# Redesigning a nanobody against a Wbl-type protein

The target was a 4Fe-4S Wbl-type domain-containing protein from Intrasporangiaceae, and the starting design was a 119-residue nanobody.

Target sequence: MGIGIDEFLEKRVRDDERLGREALAKMPTEDSRLLEASDGRVSATGWRILRDAALKREMIFSHDDYLELPADGRPPVVECVTCRELYPCQSLRIAVAVYADHPTYNPAWRPFEPDTRAD

Starting nanobody: EVQLVESGGGLVQPGGSLRLSCAASGRTLGDSAMGWFRQAPGQEREFVALIGSSGRPLDYSDSAKGRFTISRDNAKNTVYLQMNSLKPEDTGVYFCAATDGSTGRFDYWGQGTQVTVSS

In silico complex, binder last:
Amino acid sequence: MGIGIDEFLEKRVRDDERLGREALAKMPTEDSRLLEASDGRVSATGWRILRDAALKREMIFSHDDYLELPADGRPPVVECVTCRELYPCQSLRIAVAVYADHPTYNPAWRPFEPDTRAD
Amino acid sequence: EVQLVESGGGLVQPGGSLRLSCAASGRTLGDSAMGWFRQAPGQEREFVALIGSSGRPLDYSDSAKGRFTISRDNAKNTVYLQMNSLKPEDTGVYFCAATDGSTGRFDYWGQGTQVTVSS
């Protein structure tokens, strides 16, 4: 059974948030100068995971689906409310692609490739 | 091949109720938006209701708001339209439609079921 791209990303973000919190809980304390000098190297691992997860949550929120009913009689479509592209938009597809090896990832969500024509 | 089959249409008096069903086969559509459209004689097909893959209603036409309820059962690969307080202007052929989960285009359409509201 397939799930929507937004539900998939939400689940993957929850997994990452757990890992980020676990990494912060395991911060080494062997040398506080290295932590300060490395600009939070250990904190950057867990904190970077949590910052990345927060970005992905913003992607879900900002790139929500929206029904577009064209006035000119063209068929209705579901678009991204922000990009005005067909849902799921390229931005959401790119964000989700970081999880492309997850077993429930749908390969049809792959980001669009630039059109390249070579003879 | 995806097939959508509508059922539940019929003749009903003004003020009556009908429940339409749309069963999908060929592939599960749990990753797709699904909706209902209708067409009265001599008119263009018009939007009625849309539901997202998660089961959250996304939109209703102005004429459907407050009277119609869209729902889905992903385990049965089926979408429903509960139509209450029916009026003669609701008469028409009701079509089920679905996106393919990777785009917002309604690529899949059923054959339609007739709803007639008449004294």

Every structure and outcome here was computed, with no binding measured at the bench. Residues are numbered sequentially along each chain, not by an antibody scheme.

The nanobody's CDR3 lay against a target strand. Its Gly104 made backbone hydrogen bonds with target Val78 and Tyr87, while its Phe106 rested on target Pro76 and Val78. Framework Phe37 and Phe47 extended this greasy contact over target Pro76, Leu67 and Leu69. CDR2's Arg56 formed salt bridges with target Asp64 and Asp65, and CDR1's Asp31 leaned on target Ile3.

Round 1. Against the starting design, G101N+S102Y likely lost on binding. In CDR3, Gly101 had brushed target Pro88 and Trp109, and Ser102's backbone had bonded to target Arg93. Larger side chains may have crowded this turn, but the variant could not be placed reliably.

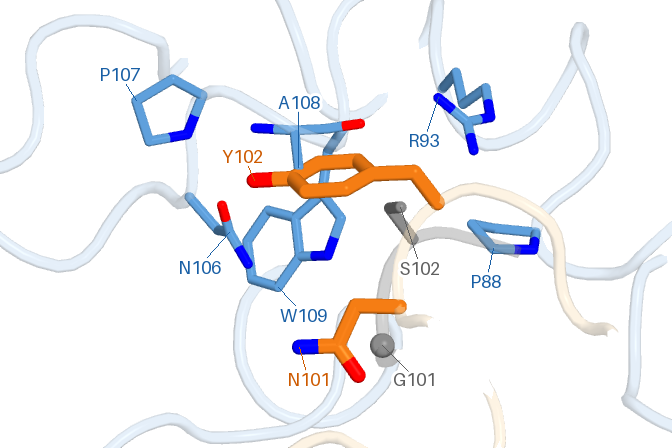
S102Y and G101N overlaid on the earlier pose near target Pro88, Arg93 and Trp109, with old side chains gray, new ones orange and target residues blue. Each close-up shows one of several predicted models, with close polar atoms joined by dashes; the text counts only contacts that most of the models share.

Round 2. Next came G30Y+A33V+D59T+G104R, which was predicted to hurt binding. It enlarged two lightly engaged CDR1 residues, altered CDR2's contact with target Leu67, and put a charge where Gly104 had met target Val78. With no dependable pose, the blame could not be divided.

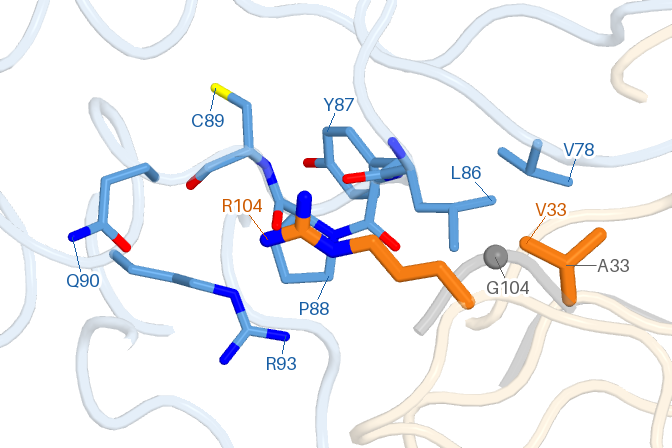
G104R and A33V overlaid on the earlier pose near target Val78, Leu86 and Tyr87.

Round 3. The predicted outcome of D59I+R105L for target engagement was a loss. Binder Asp59 and Arg105 had touched target Leu67 and Leu86, respectively. Hydrophobic replacements looked like a match for those leucines, so the old contacts did not explain the result, and the new ones were uncertain.

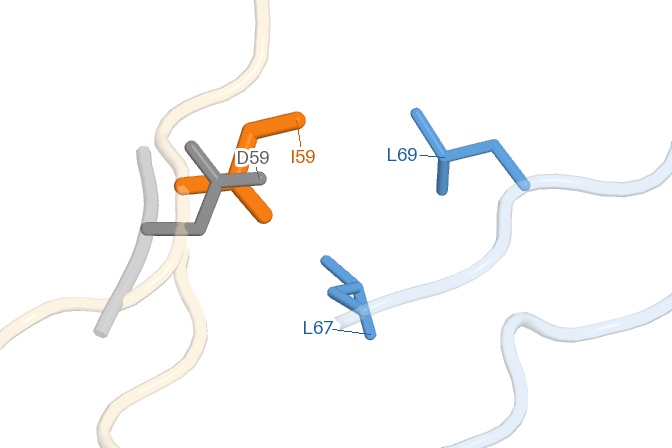
D59I beside target Leu67 and Leu69.

Round 4. With P57R, the binder was predicted to be tighter than the start, and it became the current lead. CDR2's Pro57 had made no lasting contact, whereas arginine formed a salt bridge with target Asp64 and bonded to the backbone of target Asp65. Binder Ser53 also gained a hydrogen bond to target Asp6. These polar gains apparently outweighed packing lost at binder Leu58, Asp59 and Ser102.

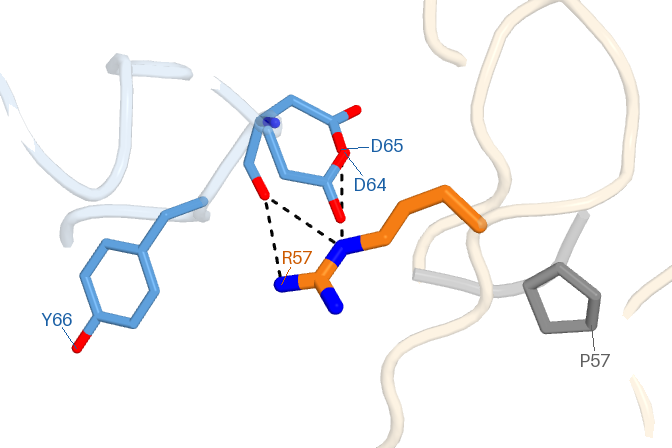
P57R near target Asp64, Asp65 and Tyr66, with the old binder overlaid on the new pose.

Round 5. G30S+R57P+T99S+F106L seemed to hurt modelled binding badly. It removed the new salt bridge and trimmed two CDR3 side chains that had rested on target Val78. Either could have mattered, and no clear pose emerged.

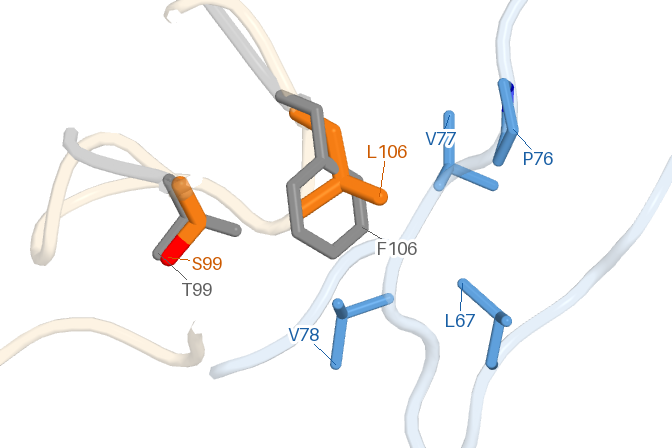
F106L and T99S beside target Leu67, Pro76, Val77 and Val78.

Round 6. Against the current lead, T28F+G30V+S53H+T99W lost heavily on predicted binding. All four residues grew, including Ser53, the partner of target Asp6, and Thr99, which had sat against target Val78. Crowding was plausible, though the placement was too uncertain to show it.

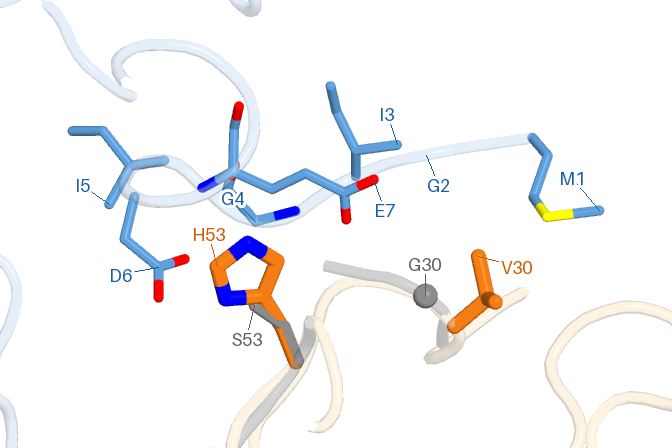
S53H and G30V overlaid on the earlier pose near target Met1 through Glu7.

Round 7. Then came S53T+R105F, which hurt computed binding. In CDR2, threonine kept the hydrogen bond to target Asp6. In CDR3, phenylalanine covered target Val77 and Leu86, where arginine had only grazed the leucine. The contacts looked richer and did not explain the loss.

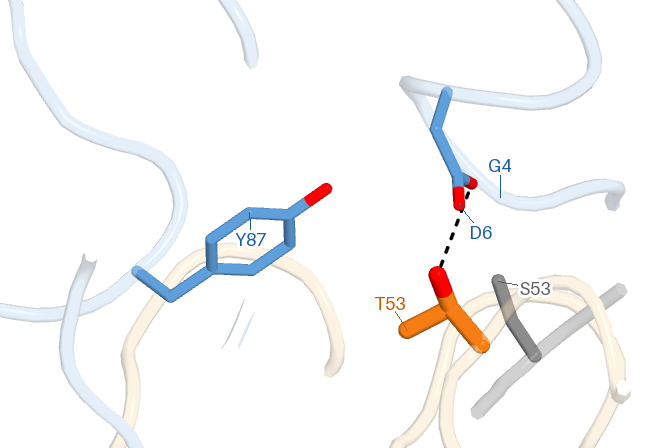
S53T beside target Gly4, Asp6 and Tyr87.

Round 8. The expected outcome of D31K+R56Y for binding was a loss. Binder Asp31 had leaned on target Ile3, and Arg56 by now only skimmed target Asp6 and Glu10. Reversing one charge and removing another may have upset the electrostatic fit, but there was no firm pose to check.

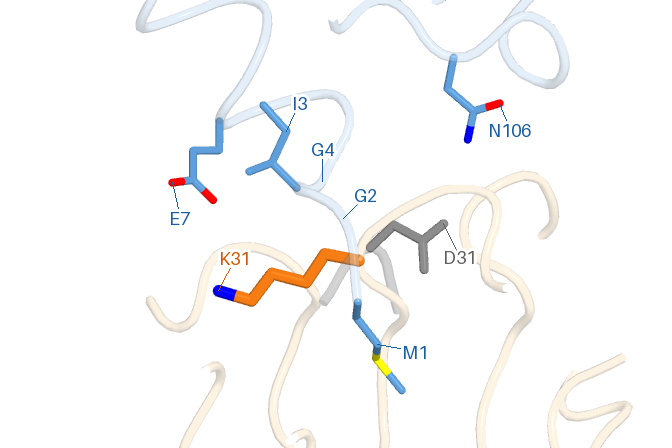
D31K beside target Ile3, Glu7 and Asn106.

Round 9. With G30L+R56N+G101A+F106E, the binder was predicted to be far looser than the current lead. Its position was unresolved, but the chief suspect was glutamate replacing Phe106, whose ring had nestled among hydrophobic target Leu67, Pro76, Val77 and Val78. Burying a charge in such surroundings is usually costly.

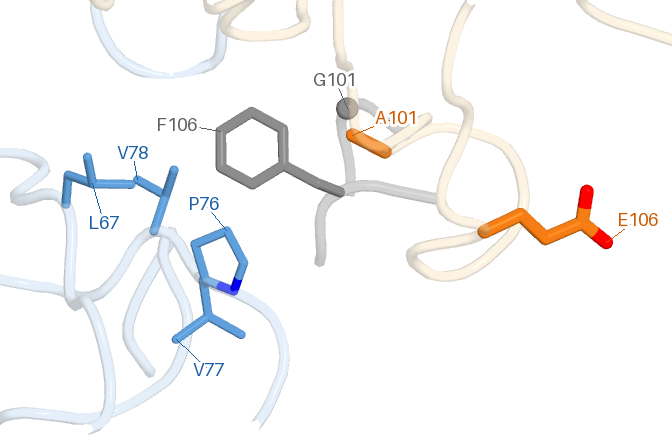
F106E and G101A overlaid on the earlier pose near target Leu67, Pro76, Val77 and Val78.

Round 10. T99D alone seemed to weaken modelled binding sharply. CDR3's Thr99 had packed against target Val78, and aspartate traded its methyl group for a charge. That probably suited the valine poorly in this lead, although no trustworthy pose confirmed it.

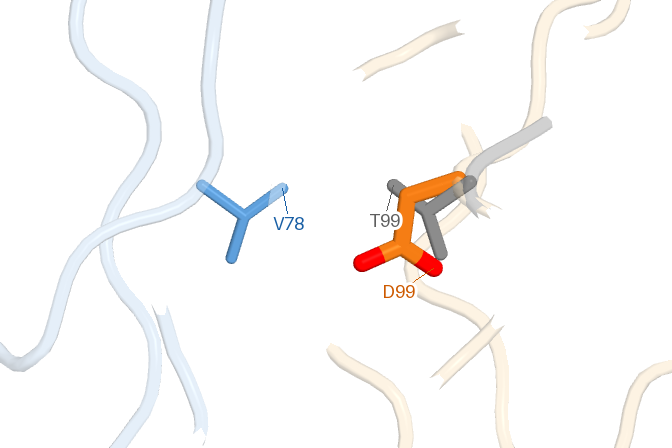
T99D beside target Val78.

Round 11. Against the current lead, G30L+S53G+R56T+T103I lost by a wide margin on computed binding. Three of these binder positions had made only glancing contact, while Ser53 had hydrogen-bonded to target Asp6. Losing its hydroxyl may have contributed, but the new arrangement stayed unclear.

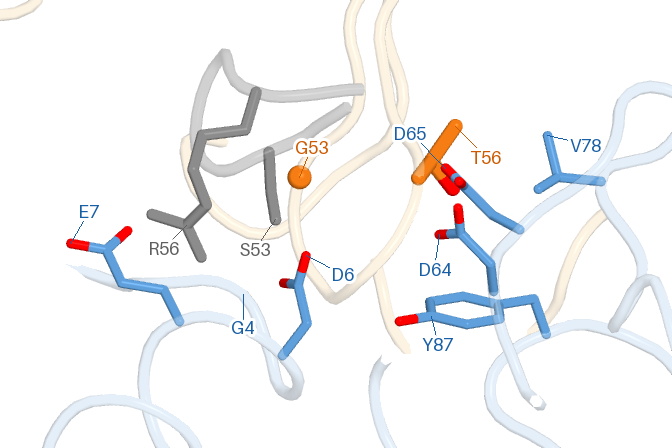
R56T and S53G overlaid on the earlier pose near target Asp6, Asp64 and Asp65.

Round 12. Next was T99S+G104P, which greatly hurt predicted binding. Proline lacks a backbone amide hydrogen, so it may have broken Gly104's pairing with target Val78 and Tyr87. Serine also removed a methyl group beside that valine, and no settled pose separated the two effects.

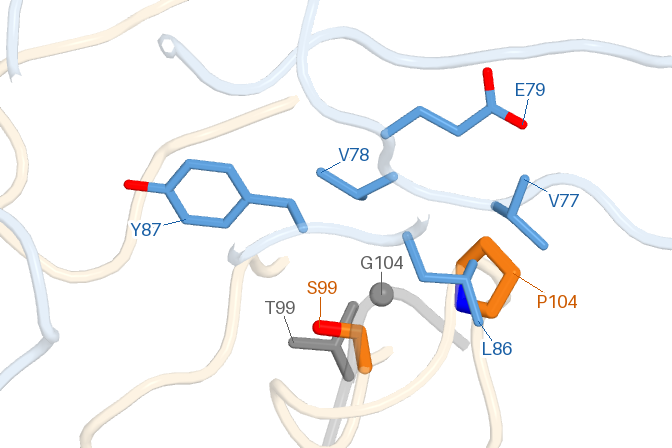
G104P and T99S overlaid on the earlier pose near target Val77, Val78 and Tyr87.

Round 13. The modelled outcome of S53L+S54Y+R56K+R105S for target engagement was a large loss. Two small CDR2 serines near target Asp6 became bulky residues, perhaps a poor trade beside a carboxylate. The variant's own contacts could not be established.

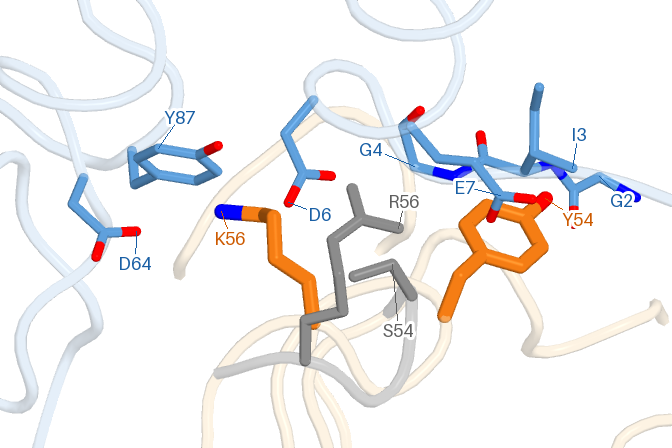
S54Y and R56K overlaid on the earlier pose near target Asp6, Glu7 and Asp64.

Round 14. With T103Y, the binder was expected to be looser than the current lead. CDR3's Thr103 had just reached target Tyr87. A large ring might have disturbed the neighbouring backbone bonds, though the prediction offered no convincing pose.

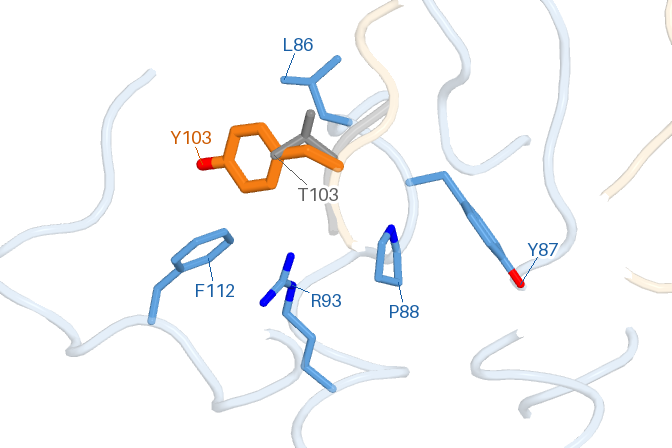
T103Y beside target Leu86, Tyr87, Pro88 and Arg93.

Round 15. L50Y+G104I seemed to help modelled binding, and both mutations entered the current lead. CDR2's Leu50 had touched target Leu67; tyrosine kept that contact, added target Tyr66 and Val78, and bonded to the Tyr66 backbone. Binder Ile104 kept the backbone bond to target Val78, lost the one to Tyr87, and packed against target Val77, Glu79 and Leu86. The pose shifted, giving up bonds to target Asp6 and Arg93. Broader packing probably compensated, but neither mutation was tested alone.

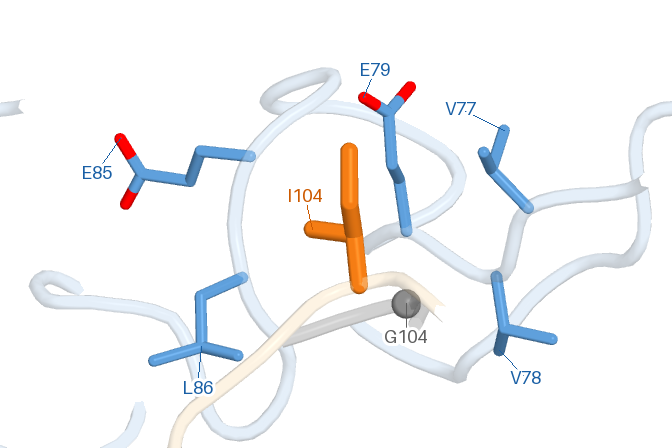
G104I near target Val77, Val78, Glu79 and Leu86, with the old binder overlaid on the new pose.

Round 16. Against the current lead, A33L lost badly on predicted binding. CDR1's Ala33 already sat against target Val78, so this arrangement may have lacked room for leucine. The variant found no reliable placement.

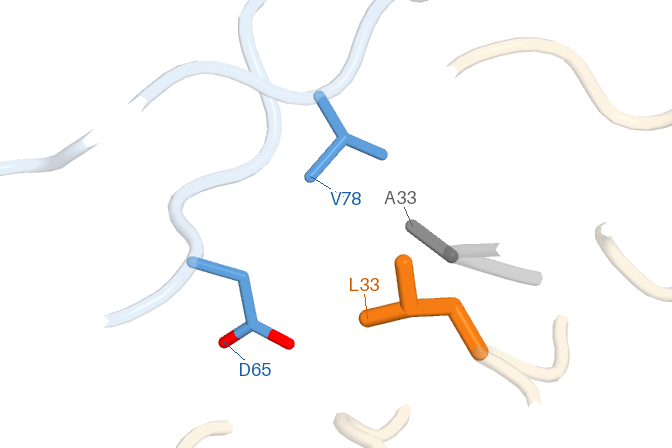
A33L beside target Asp65 and Val78.

Round 17. Then came T28S+A33L+T99D+I104G, which helped predicted binding and became the current lead. The pose shifted again, with binder Leu33 reaching target Tyr87 as well as Val78, and Gly104 once more pairing with both backbones. Binder Ser28 loosened its contact with target Gly2, Asp99 had no steady partner, and Tyr50 gained a hydrogen bond to target Asp65. A33L and T99D had each been very costly alone in earlier leads. Perhaps the shift let leucine take over the packing that Thr99 had supplied, but no single mutation could be credited.

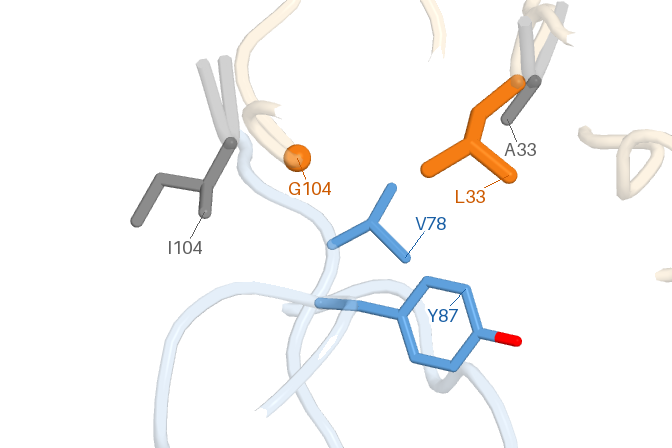
I104G and A33L near target Val78 and Tyr87, with the old binder overlaid on the new pose.

That design was the best overall, carrying T28S+A33L+L50Y+P57R+T99D. It was predicted to bind far better than the start, with moderate confidence in its interface.

Final nanobody: EVQLVESGGGLVQPGGSLRLSCAASGRSLGDSLMGWFRQAPGQEREFVAYIGSSGRRLDYSDSAKGRFTISRDNAKNTVYLQMNSLKPEDTGVYFCAADDGSTGRFDYWGQGTQVTVSS

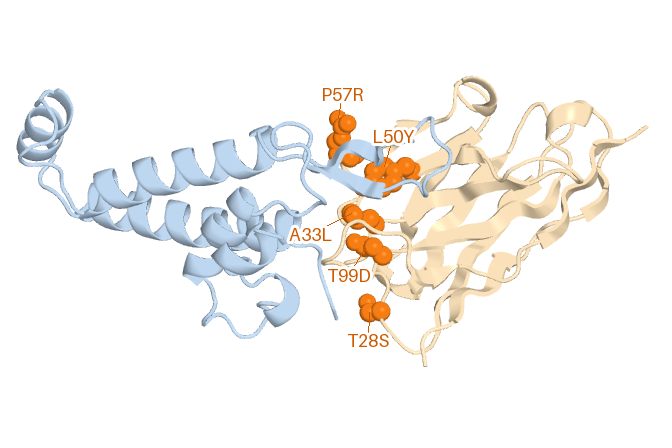
The final complex, with the target pale blue, the binder pale orange and side chains that differ from the start as orange spheres.

For this target, the predictions favored a hydrophobic centre with polar edges. Binder Phe37, Phe47, Tyr50 and Phe106 supplied aromatic cover for target Leu67, Leu69, Pro76 and Val78. Binder position 104 called for a backbone able to pair with target Val78, as both glycine and isoleucine did. At the acidic edges, the best-supported choice was binder Arg57 against target Asp64, while binder Ser53, Ser54 and Arg56 offered hydroxyls and a positive charge to target Asp6.

The predictions disfavored tyrosine at binder position 103 and, on the weaker evidence of combined mutations, proline or arginine at 104, leucine or glutamate at 106, and bulk at 53 and 54. Binder Leu33 and Asp99 were favored only together, in a design with Ser28, Tyr50 and Gly104, so they are best treated as part of that set.